The starting design was a nanobody set against a peptidase S24/S26A/S26B/S26C domain-containing protein from an unclassified Acidiphilium. Every structure and binding effect described here was computed, and none was measured.

Target sequence: MEGPIDLSEILDLRRPSRYPVRVAGDALARRGILSGDILIADAATPPAPGKVAVVMLAGDVLVAQLAWRNGQWQLLSGRAGTEPVPVEGDDAEIWAIITGLVRTQV

Starting nanobody: EVQLVESGGGLVQPGGSLRLSCAASGVTSGDFSMGWFRQAPGKGREFVATHFAVGNYVRTNYADSVKGRFTISRDNAGNSVYLQMNSLRAEDTAVYYCLFNPSWILSTGGGYTYWGQGTQVTVSS

Modelled complex:
Amino acid sequence: MEGPIDLSEILDLRRPSRYPVRVAGDALARRGILSGDILIADAATPPAPGKVAVVMLAGDVLVAQLAWRNGQWQLLSGRAGTEPVPVEGDDAEIWAIITGLVRTQV
Amino acid sequence: EVQLVESGGGLVQPGGSLRLSCAASGVTSGDFSMGWFRQAPGKGREFVATHFAVGNYVRTNYADSVKGRFTISRDNAGNSVYLQMNSLRAEDTAVYYCLFNPSWILSTGGGYTYWGQGTQVTVSS
């Protein structure tokens, strides 16, 4: 029997590796992610090109889209004229992959 | 509004230890990032350590220059963070700033929202 939609089940929020974060800023708008959106991050999902990730860079924790180029991960902002940022060295680490999006203000 | 109060700085000989504390007030959730940056005279700010927590997900990270010597920790109440500094060297001399950002809000551009006033650490014989 089909029941009501359960967002916690659809977003798989019972996994201990998953956590919600709210987005500030519009740099990912071309990827369909707007300021004020709630993203579901999963620390256990492996990175892949084109995915949006939670990344630590020199003490800053941010969200950015991943690209794989020349044997390394790079962060794309989605804004024209912005250079990709490599994810390399001990001061850079991909922490989680975004697996879902909730937008309450449409 | 979050307010940060650092303490624990001082004068210490090379090889010595200090423990910095940062107490946060006005915090409404246990889901936050706190960390330490430092600034030596005439130099830019340098990342030292960070503690990030959202729900059950917890991560710490350290600058290479302090790995193995410094340890960041957070008390059980969750509103204070500590930096245990061991095997101190002259190059660790700096003003140490506590920083805070809510972990449930992540920027596409990075950065910390709140900064403390800083505490001086001086390593000298």
């Amino acid at each position: 029997m089909e029941g009501p939609i359960d967002l916690s089940e659809i977003l798989d929020l019972r996994r201990p590796s998953r956590y919600p974060v709210r987005v500030a800023g519009d740099a990912l708008a071309r990827r369909g992610i707007l300021s004020g959106d709630i993203l579901i991050a999963d620390a256990a999902t492996p990175p892949a090109p084109g995915k949006v990730a939670v990344v630590m860079l020199a003490g800053d924790v941010l969200v950015a889209q991943l690209a794989w180029r020349n044997g390394q991960w790079q962060l794309l902002s989605g804004r024209a004229g912005t250079e990709p940022v490599p994810v390399e060295g001990d001061d850079a680490e991909i922490w989680a992959i975004i697996t879902g999006l909730v937008r309450t203000q449409v | 509004e979050v307010q940060l109060v650092e303490s624990g700085g001082g004068l210490v000989q090379p090889g010595g230890s200090l423990r910095l504390s940062c107490a946060a007030s006005g915090v409404t959730s246990g889901d936050f990032s706190m960390g330490w940056f430092r600034q030596a005279p005439g130099k830019g700010r340098e990342f030292v350590a960070t503690h990030f927590a959202v729900g059950n997900y917890v991560r710490t990270n350290y600058a290479d220059s302090v790995k193995g010597r410094f340890t960041i920790s957070r008390d059980n109440a969750g509103n204070s963070v500590y930096l245990q500094m061991n095997s101190l060297r002259a190059e660790d001399t700096a003003v140490y700033y506590c920083l805070f950002n809510p972990s449930w809000i992540l920027s596409t551009g990075g950065g910390y929202t709140y900064w403390g006033q800083g505490t001086q650490v001086t390593v000298s014989s």

Residues are numbered sequentially along each chain, without an antibody numbering scheme. The binder's CDR3 lay along the target's strands, with Trp104 through Thr108 making backbone hydrogen bonds to target Arg22, Ala24 and Val63. In CDR2, Phe52, Val54 and Tyr57 gathered around target Tyr19, while Arg59 rested on target Trp95 and formed a salt bridge with Glu93. Each mutant was compared with its parent, the best design up to that point.

The first substitution was Leu106Phe in CDR3. The leucine sat among target Val21, Val54, Val61 and Val63, its backbone bonded to Arg22 and Ala24. The mutant ranked lower and could not be placed reliably on the target. A rigid ring was probably too bulky for this valine-lined pocket.

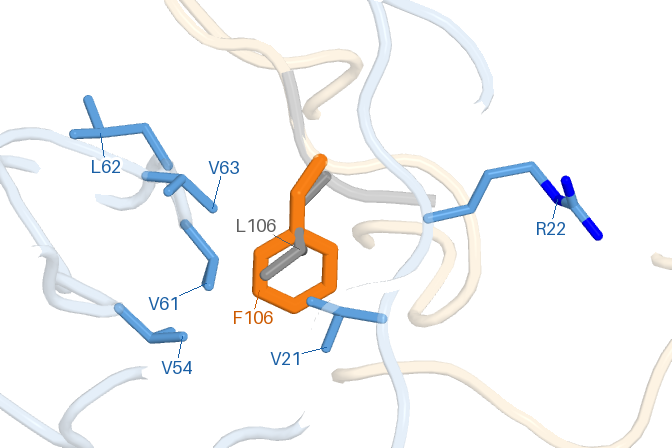
Leu106Phe, with the old side chain in gray, the new one in orange, and target residues including Val21, Val54, Val61 and Val63 in blue. The close-ups each come from a single predicted structure, whose polar contacts are dashed; only those that persist from model to model count as bonds in the text.

Thr50Arg and Thr108Tyr were made together. Thr50 in CDR2 only grazed target Gly59, while Thr108 in CDR3 bonded to the Ala24 backbone and lay against Ala27 and Leu28. The result was a predicted loss, with no dependable pose. Either larger side chain might have crowded the interface.

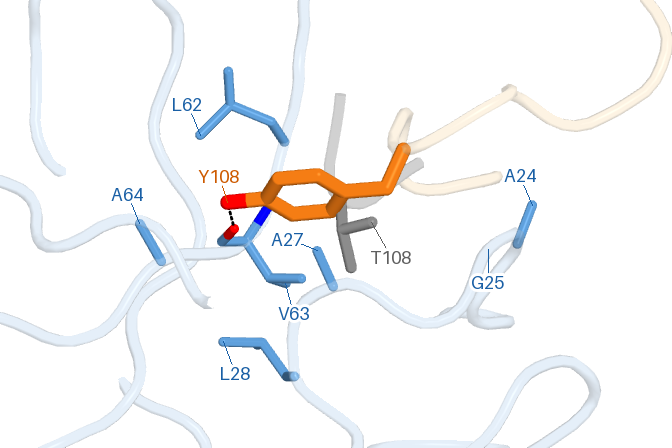
Thr108Tyr beside target Ala24, Gly25, Ala27 and Leu28.

Leu106Tyr returned to the leucine held among the target's valines. It ranked worse, and its binding mode was uncertain. Tyrosine has the bulk of phenylalanine plus a hydroxyl that would be hard to satisfy in a nonpolar pocket.

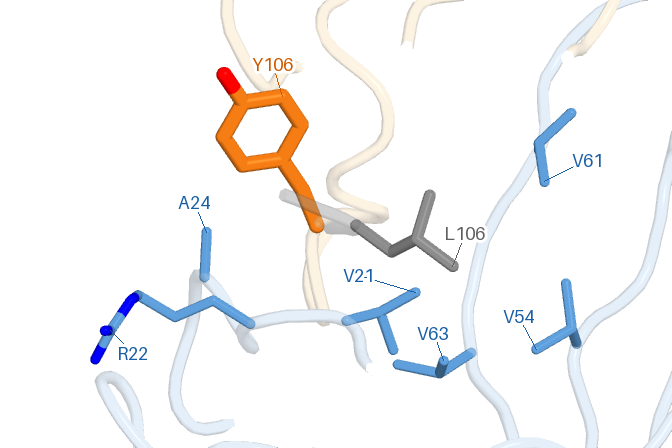
Leu106Tyr laid onto the parent's pose, with target Val21, Val54, Val61 and Val63.

Ser107Glu changed a CDR3 residue whose contact was a backbone hydrogen bond with target Val63. This mutant ranked below the parent and found no settled position. A long, charged side chain may have been hard to fit where the backbones met.

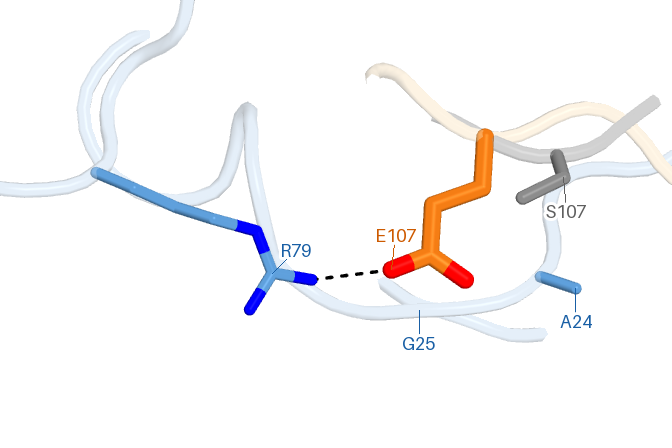
Ser107Glu near target Ala24, Gly25 and Arg79.

Next, Leu106Glu put an acid in place of the leucine that contacted target Val21, Val54, Val61 and Val63. A loss was predicted, again without a trustworthy complex. Burying a carboxylate among valines would strip away its water and offer no compensating charge.

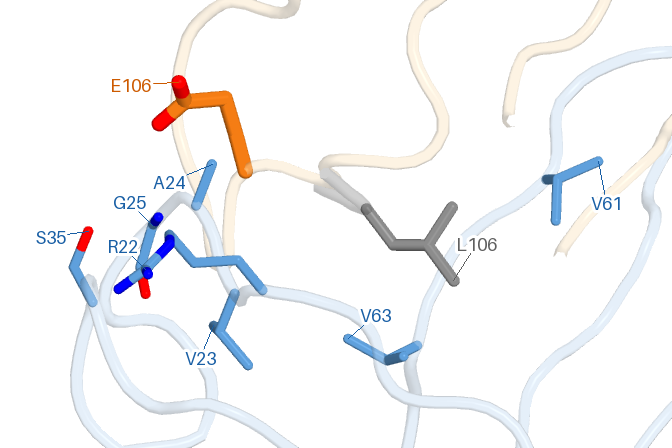
Leu106Glu laid onto the parent's pose, near target Arg22, Ala24, Val61 and Val63.

In CDR2, Tyr57Arg replaced a ring that leaned on target Tyr19 and Ala43. The mutant ranked lower, with its placement unresolved. Arginine was perhaps a poor substitute for a broad aromatic face on this uncharged patch.

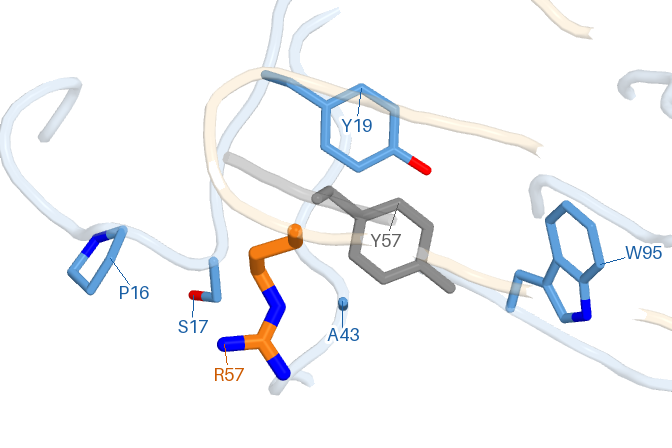
Tyr57Arg laid onto the parent's pose, with target Ser17, Tyr19 and Ala43.

Asn101Ile altered a CDR3 residue that had no consistent contact with the target. It brought a large predicted gain and became the parent. The isoleucine settled against target Val61 and Trp95, probably covering nonpolar surface that asparagine had left unused. Elsewhere, binder Ser33 reached Trp95, Phe52 reached Ala43, Tyr57 shifted from Tyr19 to Ser17, and Leu106 lost touch with Val63.

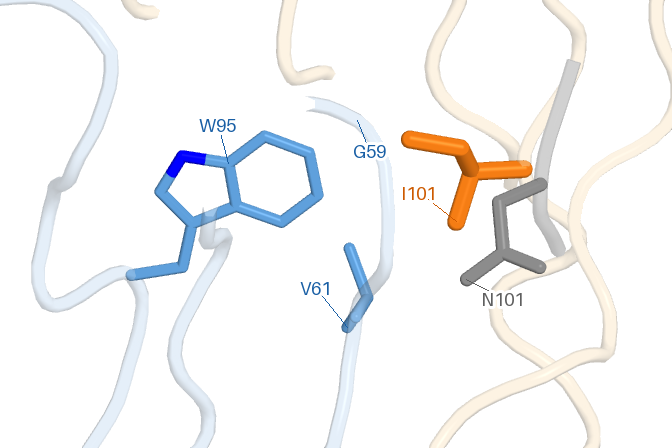
Asn101Ile with target Gly59, Val61 and Trp95, the old binder laid onto the new pose.

Arg59Lys followed in CDR2. In this parent the arginine formed a salt bridge with target Glu93 and hydrogen bonds to the backbones of Ala43 and Trp95. The ranking was essentially unchanged, and arginine was kept. Lysine only brushed those residues and Ile94, suggesting that the arginine's bonds contributed little overall.

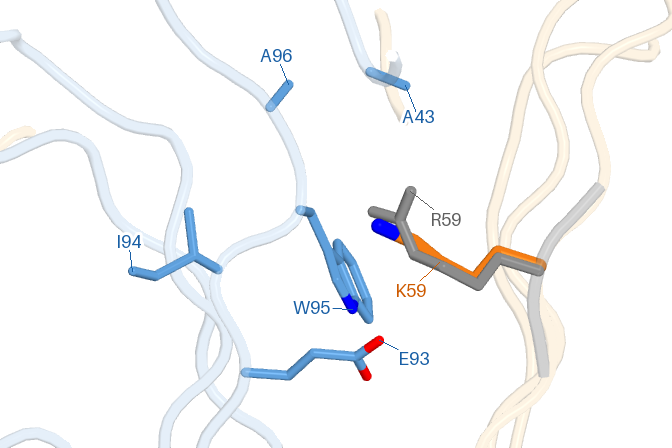
Arg59Lys beside target Ala43, Glu93, Ile94 and Trp95.

Leu106Gly was paired with Ser107Asp. The leucine contacted target Val21, Val54 and Val61, and the two residues made backbone bonds to Arg22, Ala24 and Val63. The pair ranked far worse and gave no credible pose. Glycine would empty the pocket and aspartate would add charge beside it, though their effects could not be separated.

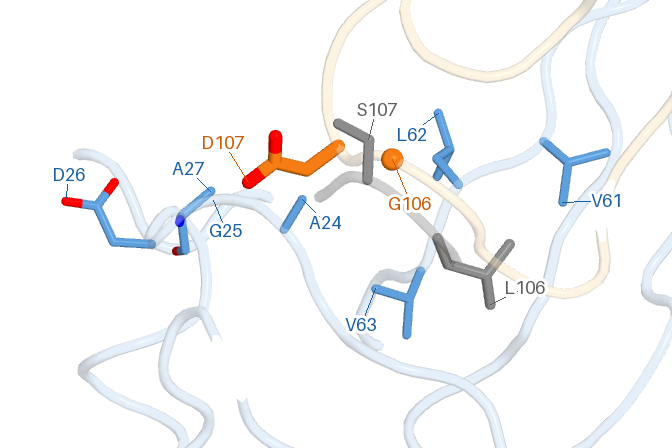
Leu106Gly and Ser107Asp laid onto the parent's pose, near target Ala24, Val61, Leu62 and Val63.

Leu106Ile moved the branch point of the side chain lying against target Val21, Val54 and Val61. This mutant ranked higher and was carried forward. Isoleucine retained those contacts and the backbone bonds to Arg22 and Ala24, while also reaching Leu62 and Val63. Its shape apparently filled the pocket better, and beta branching also suits an extended backbone.

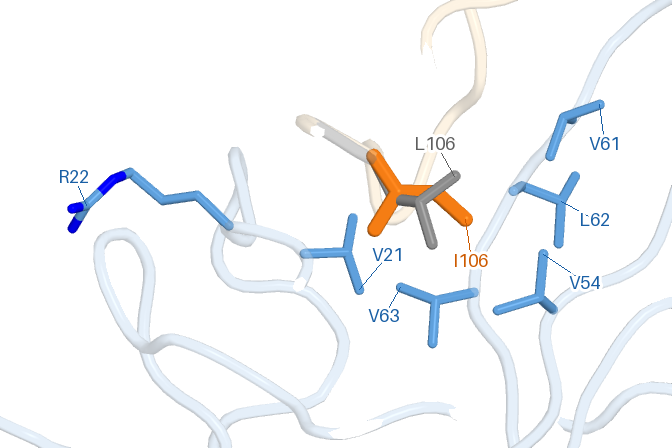
Leu106Ile among target Val21, Val54, Val61, Leu62 and Val63.

Phe52Leu and Tyr57Ser removed both rings from these CDR2 positions. Phe52 had touched target Tyr19, Ala43 and Trp95, and Tyr57 had touched Ser17, Ala43 and Ala44. Together they gave a predicted loss. Leucine held only Trp95, serine skimmed the surface, and binder Thr50 lost its contact with Trp95. A new backbone bond from binder Asn56 to target Pro16 apparently did not offset the thinner packing.

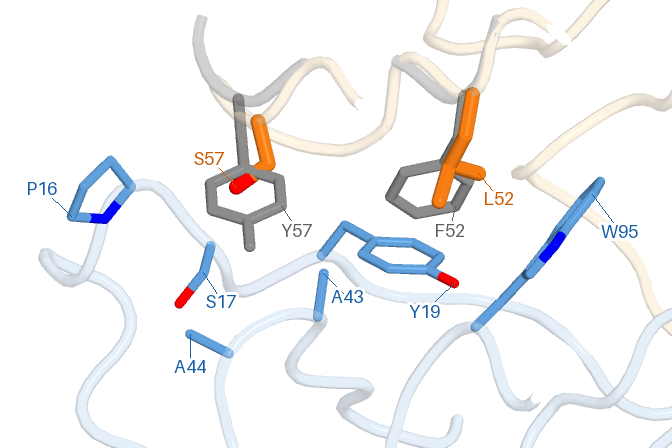
Phe52Leu and Tyr57Ser with target Pro16, Ser17, Tyr19, Ala43 and Trp95.

Thr108Asp replaced the threonine that bonded to the backbone of target Ala24 and rested against Ala27 and Leu28. It ranked far lower. Aspartate gained a salt bridge with target Arg79 and a hydrogen bond to the Ala27 backbone, but gave up the Ala24 bond and the Leu28 contact. The close fit of threonine was probably worth more than the new charge pair.

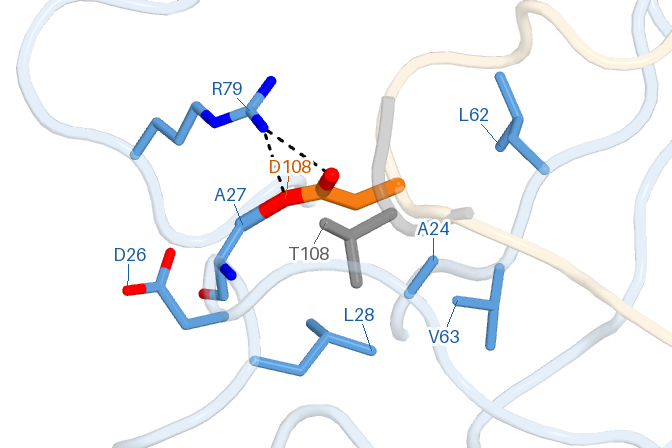
Thr108Asp near target Ala24, Ala27, Leu28 and Arg79.

Ile101Gln and Trp104Gly were combined in CDR3. The isoleucine covered target Val61 and Trp95, and the tryptophan paired its backbone with Arg22. The predicted loss was large, and no reliable complex emerged. Glutamine would make a nonpolar contact polar and glycine could loosen the loop, so either might have been responsible.

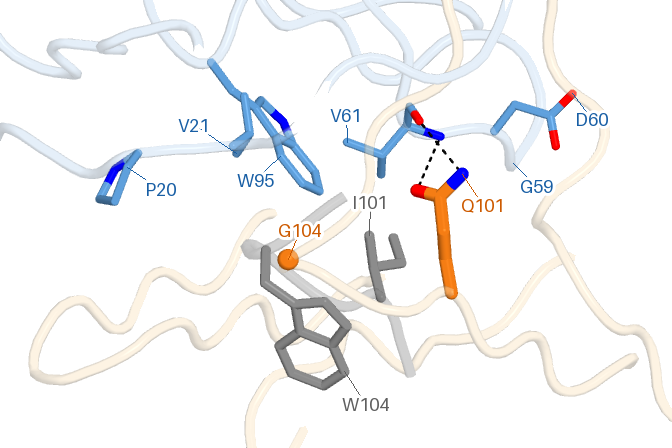
Ile101Gln and Trp104Gly with target Pro20, Val21, Val61 and Trp95.

Phe52Arg came with Ser107Gly. The phenylalanine lay against target Tyr19, Ala43 and Trp95, and the serine made a backbone bond with Val63. This mutant ranked better and became the parent. Arg52 lay along Trp95, bonded to its backbone and formed a salt bridge with Glu93, while binder Arg59 lost its own polar contacts. Gly107 kept the Val63 bond, binder Leu99 reached target Gly59, and Thr108 reached Gly25. Arginine may have been better placed at 52, or glycine may have eased the loop's fit. Neither was tested alone.

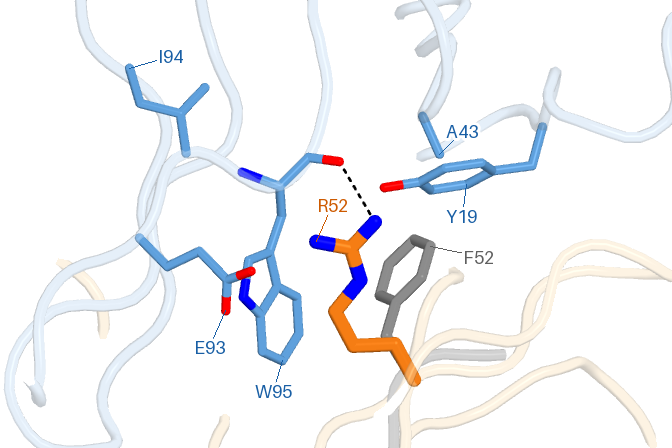
Phe52Arg beside target Tyr19, Ala43, Glu93 and Trp95.

Gly109Lys and Gly111Ala added side chains further along CDR3. Gly109 lightly touched target Asp60 and Leu62, and the Gly111 backbone donated a hydrogen bond to Asp60. The pair ranked lower. Lys109 lay against Asp60, but Ala111 had no lasting contact. The backbone bonds from binder Gly107 to Val63 and Thr108 to Ala24 also disappeared, suggesting that the loop had shifted.

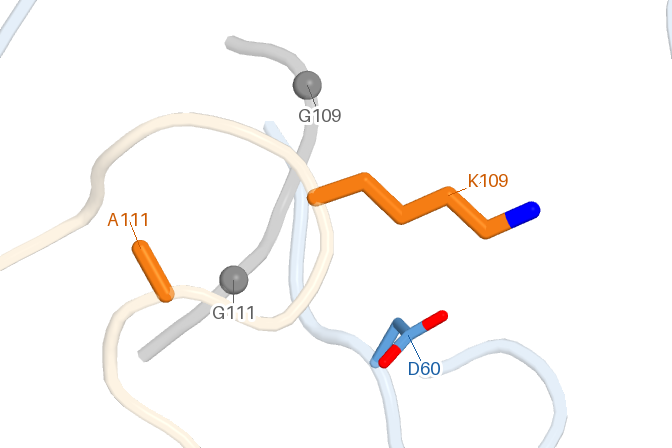
Gly109Lys and Gly111Ala with target Asp60.

Gly111Ala was then made alone, at the glycine bonded to target Asp60. It too was a predicted loss. That bond vanished along with the same backbone bonds at binder positions 107 and 108, so alanine was enough to produce the disruption. The loop probably needed a conformation, or a close approach, that glycine allowed.

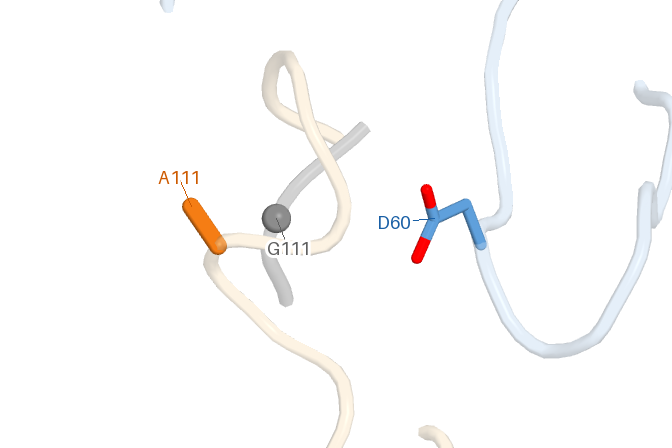
Gly111Ala with target Asp60.

Asp31Thr changed a CDR1 residue with no persistent target contact. It ranked level with the parent and was not kept. Threonine likewise stayed clear of the target, consistent with a position outside the interface.

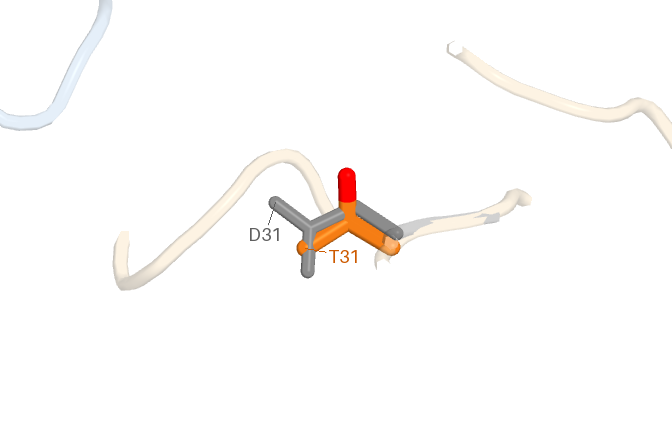
Asp31Thr, with no target residue close enough to be drawn.

The best design overall carried Phe52Arg, Asn101Ile, Leu106Ile and Ser107Gly. It ranked far above the start, and its interface was predicted with confidence.

Final nanobody: EVQLVESGGGLVQPGGSLRLSCAASGVTSGDFSMGWFRQAPGKGREFVATHRAVGNYVRTNYADSVKGRFTISRDNAGNSVYLQMNSLRAEDTAVYYCLFIPSWIIGTGGGYTYWGQGTQVTVSS

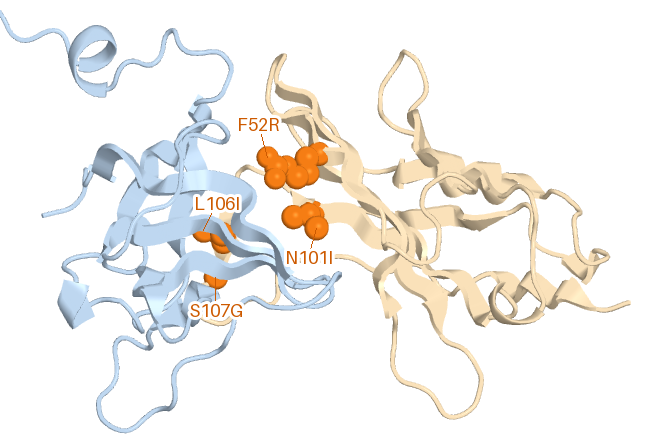
The whole final complex, with the target in pale blue, the binder in pale orange, and side chains that differ from the start as orange spheres.

For this target, the predictions favored a CDR3 that paired its backbone with target Arg22, Ala24 and Val63 and supplied well-fitted aliphatic side chains. Isoleucine was preferred at binder position 101, over target Val61 and Trp95, and at 106, in the valine pocket. Around these anchors, the favored residues were small: glycine or serine at 107, threonine at 108 and glycine at 111. In CDR2, the predictions supported keeping Tyr57 against target Ala43. They also favored Arg52 between target Trp95 and Glu93, though only as tested with Gly107. The substitutions at binder positions 31 and 59 made little difference.

The predictions argued against aromatic rings at 106, acids anywhere from 106 to 108, and even a methyl group at 111. A new salt bridge was not enough for a predicted gain when it came at the cost of backbone pairing and nonpolar contact.